Mutating a minibinder against a Candida Pop8-like protein

The target is the ribonucleases P/MRP subunit Pop8-like domain-containing protein from Candida.

Target sequence: MSLRDQNRTEKLPKDNGDKDWLYLNLEIFPDPIINQDKAKLTKYEQIDIDLITWRTLIMISLNKMYGLIGESSPFEIPAELSSKSIILKIQTEDKEKFNNSLLSYTFNLNKYTELDLNCYIKIKKSAHYVALVM

Starting binder sequence: NEELELMKLMLKKLLEYIEIYREELKKAMASGGSEKAKKEIKRLSKLIEFLIKEAPETAAEIAQ

Structure prediction before any mutation:
């Protein structure tokens, strides 16, 4: 079995795991301690996490877990679902890499806003079809 | 078969989401010109555009 045969475009059935892309529904959550601080909670609810910040958070999480090789993993952010959530599009083969990186990453929001608040990212849903992650 | 029915359901859900977000976009456009409303319009417009792009791809898979 040559590598040439493996690299040819194949028209194999899609139900055998040949789906190339995976969508993730990502949402930022604050440290639950914020529920004891109404003023801080109100400020948090008004913050919009922009796409530059989202890209930065994802790249840092990959770098922390897997170094520069991880940081080079391709991803797209085709849509923002809310002020605190996005759809992330990744290669299916990178599923474990993104899961491990994102689940292990905590950060303080003061690096990107005026709010001193520890936050983390949840992968709320993952699927090969965007309708299933919304 | 079950796979085909799932894909038809997903297409239906995409079309429903597009309609929901079009209604939200109309509300944001009607709410005046605040900076918050402008950001919401931009976000919703891009989200709708993305979902509209996804629907033909799902329909093409069903046709196979």
């Amino acid at each position: 079995m040559s590598l040439r045969d493996q690299n040819r475009t194949e028209k194999l059935p899609k139900d055998n795991g040949d789906k190339d892309w995976l969508y993730l529904n990502l949402e930022i959550f604050p440290d639950p301690i914020i529920n004891q601080d109404k003023a801080k909670l109100t400020k948090y609810e008004q913050i919009d996490i922009d796409l530059i910040t989202w890209r930065t958070l994802i790249m840092i999480s990959l770098n922390k877990m897997y170094g520069l090789i991880g940081e080079s993993s391709p991803f797209e952010i085709p849509a923002e679902l809310s002020s605190k959530s996005i759809i992330l599009k990744i290669q299916t083969e990178d599923k474990e890499k993104f899961n491990n990186s994102l689940l292990s990453y905590t950060f303080n929001l003061n690096k990107y806003t005026e709010l001193d608040l520890n936050c983390y990212i949840k992968i709320k849903k993952s699927a090969h079809y965007v309708a299933l992650v919304m | 078969n079950e796979e085909l029915e799932l894909m038809k359901l997903m297409l239906k859900k995409l079309l429903e989401y597009i309609e929901i977000y079009r209604e939200e976009l109309k509300k944001a456009m009607a709410s005046g010109g605040s900076e918050k409303a402008k950001k919401e319009i931009k976000r919703l417009s891009k989200l709708i555009e993305f979902l509209i792009k996804e629907a033909p791809e799902t329909a093409a898979e069903i046709a196979q």

Every structure and binding outcome here is predicted by computation rather than measured.

Mutant 1 carries Arg43→Ser and Glu54→Trp in the binder's second helix. Arg43 hydrogen-bonds to the target's backbone at Glu80 and Leu81, and Glu54 to target Tyr23. How does this pair change affinity?

Result: Predicted affinity falls sharply, and no reliable binding arrangement emerges. Lost hydrogen bonds may be responsible, but the two effects cannot be separated.

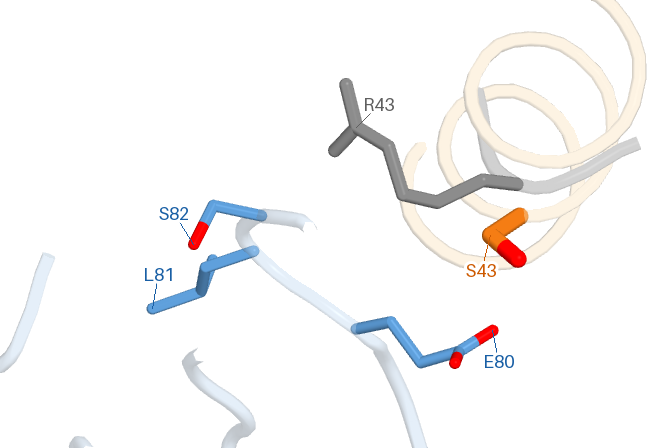
Arg43→Ser overlaid on the earlier pose, with the old side chain gray, the new one orange, and target Glu80, Leu81 and Ser82 blue. Only one of the repeated predictions is pictured each time, with dashes for its possible hydrogen bonds; the description keeps to bonds found in a majority of the models.

Mutant 2 changes only Arg43, which also rests against target Glu80 and Ser82. What does Arg43→His do to binding?

Result: It severely impairs predicted binding, leaving the binder's placement uncertain. Histidine probably cannot reach arginine's backbone partners.

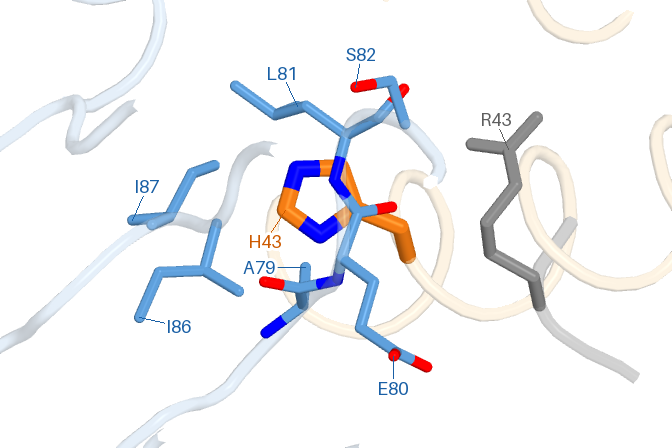
Arg43→His overlaid on the earlier pose, near target Glu80, Leu81 and Ser82.

Mutant 3 pairs Arg43→Tyr with Met10→Asn in the first helix, where methionine touches target Tyr129, Ala131 and Leu132. Does this weaken or strengthen binding?

Result: It strengthens predicted binding and becomes the working design. Asn10 keeps the Tyr129 contact and hydrogen-bonds to Ala131's backbone, while Tyr43 hydrogen-bonds to target Asp48. The binder shifts, bringing its Glu3 and Leu6 to Tyr129 and its Leu9 to Leu132, though Glu54 leaves target Val130. Broader first-helix contact may explain the gain, but neither mutation is tested alone.

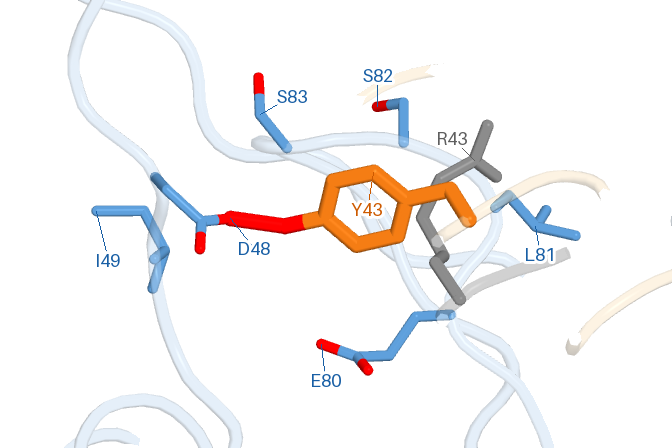
Arg43→Tyr with target Asp48, Glu80, Ser82 and Ser83.

Mutant 4 replaces that backbone-bonding asparagine. Is the Asn10→Tyr mutant predicted to bind more strongly?

Result: No, it appears to bind far more weakly. Tyr10 touches target Tyr129 and Leu132 but loses the backbone bond. Binder Glu3, Leu6 and Leu9 lose their contacts, although Glu54 regains target Tyr23 and Val130. The bulky ring probably props the first helix away.

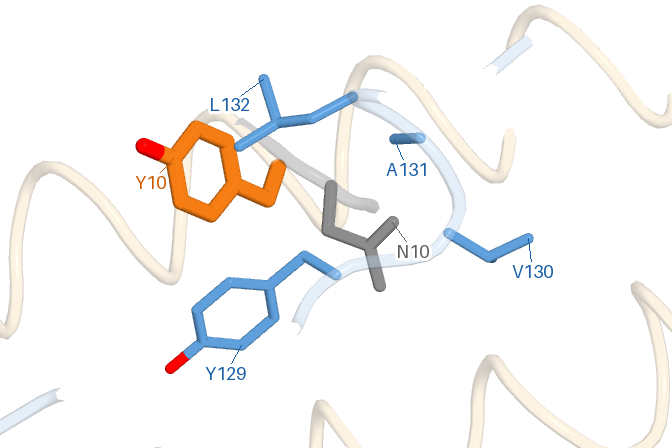
Asn10→Tyr with target Tyr129, Ala131 and Leu132.

Mutant 5 introduces Lys39→Arg in the second helix, where lysine hydrogen-bonds to the backbone of target Gln46. Gain, loss, or no real change?

Result: A predicted gain, so Arg39 joins the working design. It forms a salt bridge with target Asp48, touches Gln46, and hydrogen-bonds to Ser83 and the Glu45 backbone. Arginine's broad tip can serve several partners, which apparently outweighs repulsion from target Lys84 nearby.

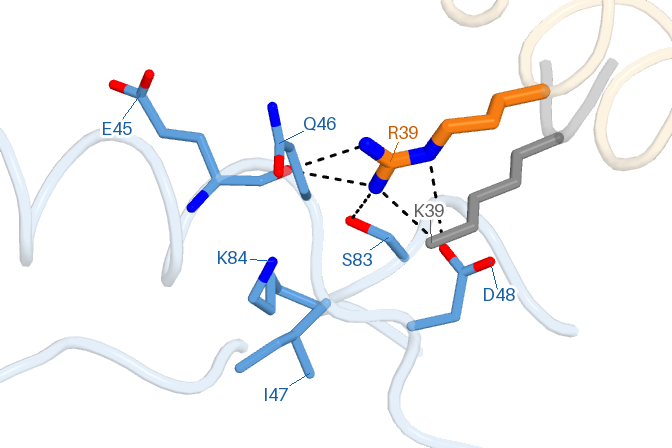
Lys39→Arg with target Glu45, Gln46, Asp48, Ser83 and Lys84.

Mutant 6 combines Asn10→Tyr and Arg39→Gln, replacing partners of target Ala131 and Asp48. How would engagement change?

Result: Modelled engagement weakens greatly, with no dependable placement. Tyr10 is already harmful alone, so the cost of neutral glutamine, which cannot form a salt bridge, is unknown.

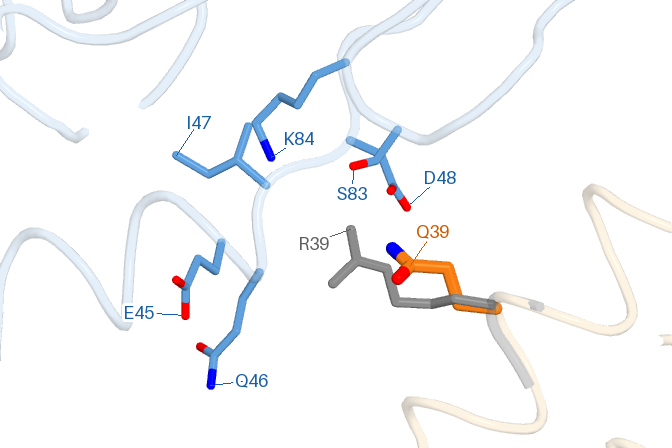
Arg39→Gln overlaid on the earlier pose, near target Glu45, Asp48 and Ser83.

Mutant 7 alters second-helix Lys42, another salt-bridge partner of target Asp48. How does Lys42→Tyr change affinity?

Result: It probably lowers it greatly, and the prediction settles on no clear complex. Lost positive charge or added bulk could be the cause.

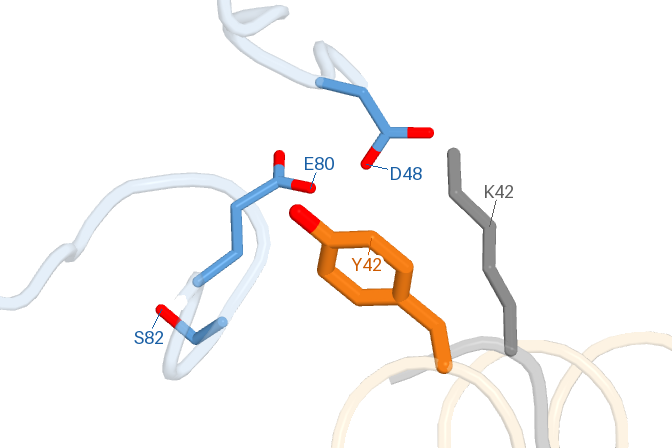
Lys42→Tyr overlaid on the earlier pose, near target Asp48, Glu80 and Ser82.

Mutant 8 carries Glu3→Ala, Leu14→Arg, Tyr17→Val and Leu47→Val. Glu3 hydrogen-bonds to target Tyr129, Leu14 and Tyr17 touch target Ala131, and Tyr17 and Leu47 meet target Met134. What happens to binding?

Result: Predicted binding is badly impaired, with no trustworthy arrangement. Smaller side chains and a charge in a nonpolar patch plausibly spoil the fit, though no mutation can be singled out.

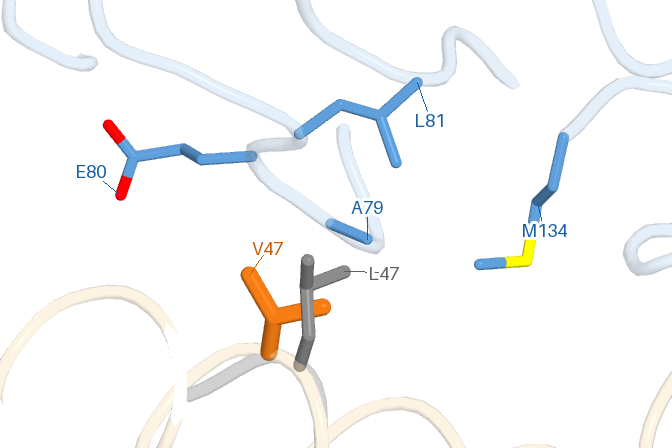
Leu47→Val overlaid on the earlier pose, near target Leu81 and Met134.

Mutant 9 changes only Leu47, which nestles against target Leu81 and Met134. Does Leu47→Lys weaken or strengthen binding?

Result: It weakens computed binding drastically. The binder shifts and Lys47 finds no lasting partner. Tyr17 loses its hydrogen bond to the Met134 backbone, and Tyr43 leaves target Glu80. This hydrophobic patch probably cannot accommodate a charge.

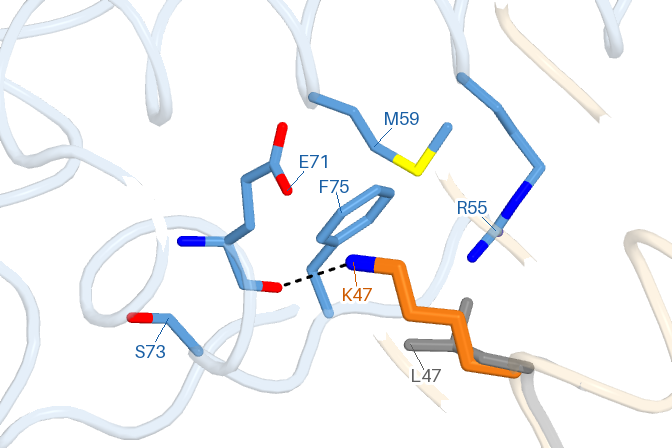
Leu47→Lys with the old binder overlaid on the new pose, near target Arg55, Met59 and Phe75.

Mutant 10 removes the hydroxyl from first-helix Tyr17, which lies against target Ala131 and Met134. Is Tyr17→Phe predicted to tighten binding?

Result: No, binding appears comparable, and Tyr17 stays. Phenylalanine keeps both contacts without the backbone hydrogen bond, suggesting that the ring matters more than the hydroxyl.

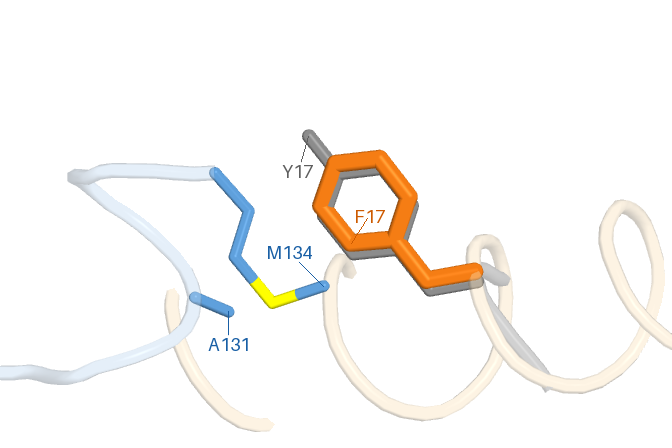
Tyr17→Phe with target Ala131 and Met134.

Mutant 11 brings together Leu14→Tyr, Tyr43→Phe, Glu57→Met and Glu61→Asn. Leu14 touches target Ala131, Tyr43 hydrogen-bonds to target Asp48, and neither glutamate makes persistent contact. Gain, loss, or no real change?

Result: A large predicted loss, with the binder's position unresolved. Crowding at position 14 or the missing hydroxyl at 43 could contribute, but neither is isolated.

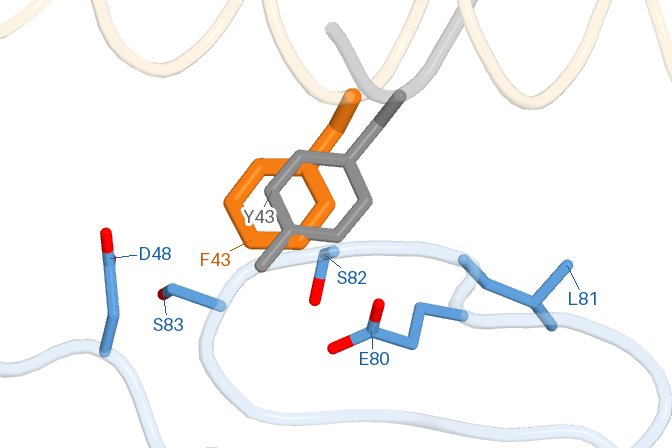
Tyr43→Phe with target Asp48, Glu80 and Ser82.

Mutant 12 shortens first-helix Met7, which leans on target Tyr129. How would Met7→Ala change engagement?

Result: Predicted engagement is much weaker. Ala7 still touches Tyr129, so the contacts alone do not explain the drop. Methionine may cover more of the ring.

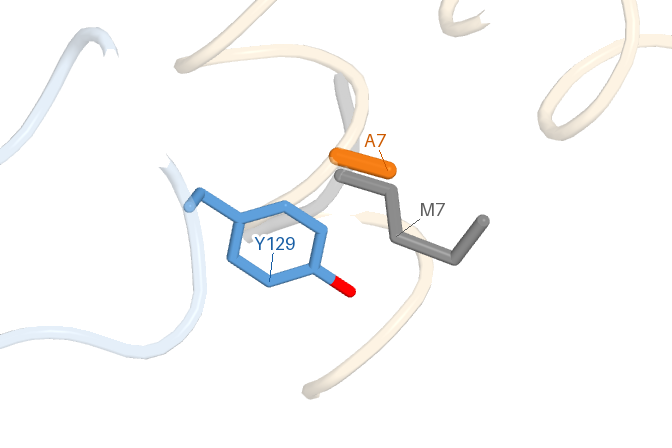
Met7→Ala with target Tyr129.

Mutant 13 shortens Glu3, the hydrogen-bond partner of target Tyr129. How does Glu3→Asp change affinity?

Result: Expected affinity is about unchanged, and Glu3 stays. Aspartate only grazes target Lys19 and Tyr129, so that hydrogen bond seems dispensable.

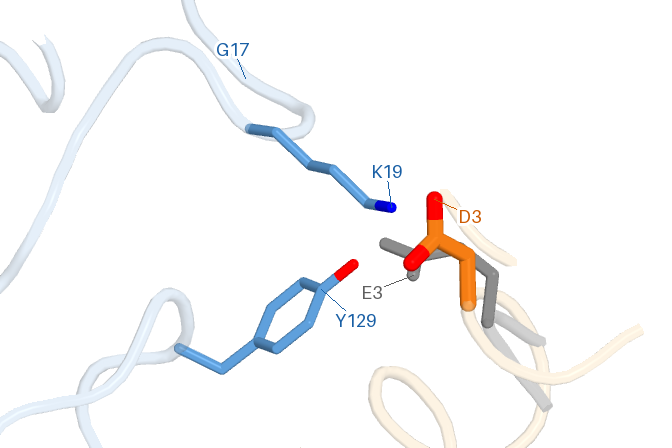
Glu3→Asp with target Lys19 and Tyr129.

Mutant 14 carries Glu3→Leu, Tyr17→Ile, Arg39→Ala and Tyr43→Thr. Glu3 and Tyr17 bond to target Tyr129 and Met134 respectively, while Arg39 and Tyr43 share target Asp48. What is the effect on binding?

Result: Modelled binding is heavily impaired, and no convincing complex forms. Losing two Asp48 partners is a plausible cause, though the other mutations may contribute.

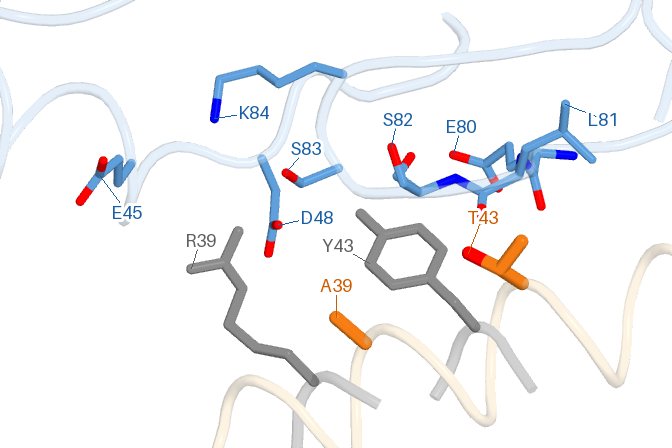
Arg39→Ala and Tyr43→Thr overlaid on the earlier pose, near target Asp48, Glu80 and Ser83.

Mutant 15 alters first-helix Arg22, which has no consistent target contact. Does Arg22→Lys weaken or strengthen binding?

Result: Neither; predicted binding is roughly steady, and the working design keeps Arg22. Lysine preserves the charge and likewise stays off the target.

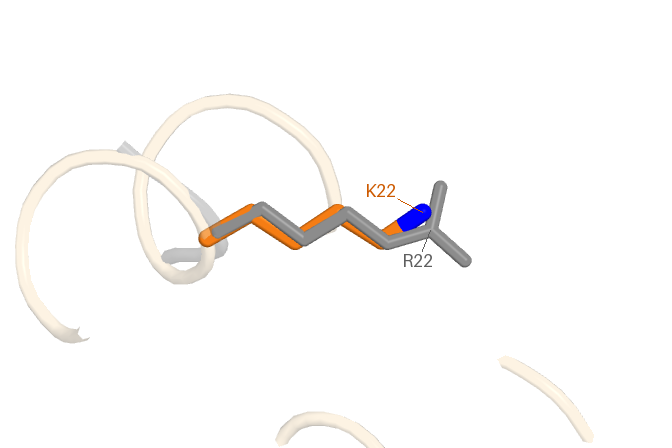
Arg22→Lys, with no target residue close enough to draw.

Mutant 16 replaces Tyr43, which touches target Asp48, Glu80, Ser82 and Ser83. Is the Tyr43→Arg mutant predicted to bind more strongly?

Result: Yes, it appears to, and it becomes the working design. Arginine again hydrogen-bonds to the target's Glu80 and Leu81 backbone, and its charge probably suits this acidic neighborhood. This hints that mutant 3 owes its gain to Asn10, although Arg39 has since changed the setting.

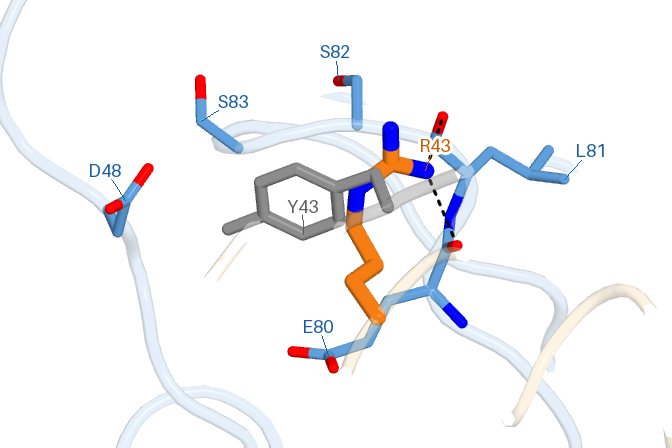
Tyr43→Arg with target Asp48, Glu80, Leu81 and Ser82.

Mutant 17 combines Lys13→Met and Arg22→Lys in the first helix with Lys46→Asn and Pro56→Glu in the second. Only Lys13 consistently touches the target, at Ala131 and Leu132. Gain, loss, or no real change?

Result: A predicted gain, and all four mutations are kept. Met13 retains both contacts, Asn46 hydrogen-bonds to the backbone of target Pro78, and Lys22 and Glu56 have no regular partner. Binder Phe50 gains target Ile87, and Glu54 recovers target Tyr23 and Val130. Methionine may suit its nonpolar neighbors and removing proline may steady the helix, but the credit cannot be divided.

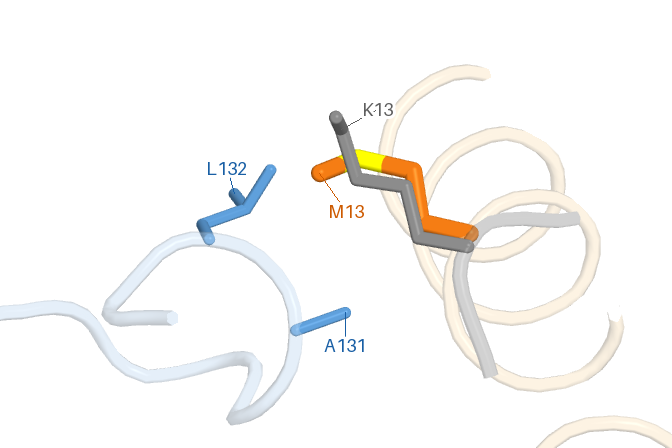
Lys13→Met with target Ala131 and Leu132.

Mutant 17 is the best design overall, with a confidently modelled interface and far better predicted binding than the start.

Final sequence: NEELELMKLNLKMLLEYIEIYKEELKKAMASGGSEKAKREIKRLSNLIEFLIKEAEETAAEIAQ

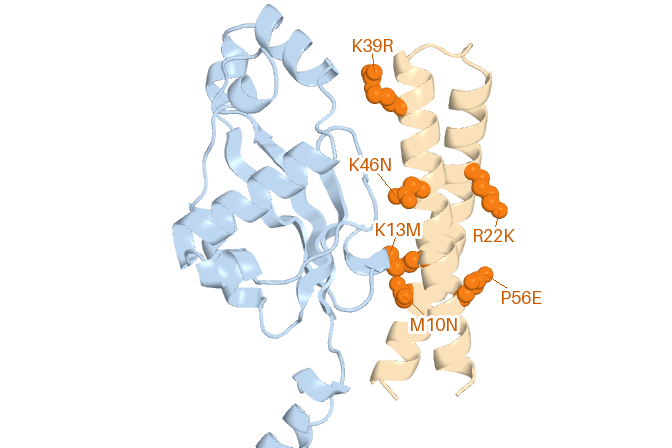
The final complex, with the target pale blue, the binder pale orange, and side chains that differ from the start as orange spheres.

The predictions favor a first helix lying close along target Tyr129, Ala131, Leu132 and Met134. On the binder, that means methionine at 7, a compact backbone-bonding asparagine at 10, nonpolar side chains at 13 and 14, and tyrosine or phenylalanine at 17. Position 3 accepts either acidic residue.

On the second helix, they favor Arg39 and Lys42 near target Asp48, Arg43 reaching the target's Glu80 and Leu81 backbone, and hydrophobic Leu47 against Leu81. Binder Asn46, Phe50 and Glu54 extend the interface, though none is tested alone. The predictions argue against a bulky ring at 10, trimming Met7 to alanine, tyrosine at 42, histidine at 43 and a positive charge at 47.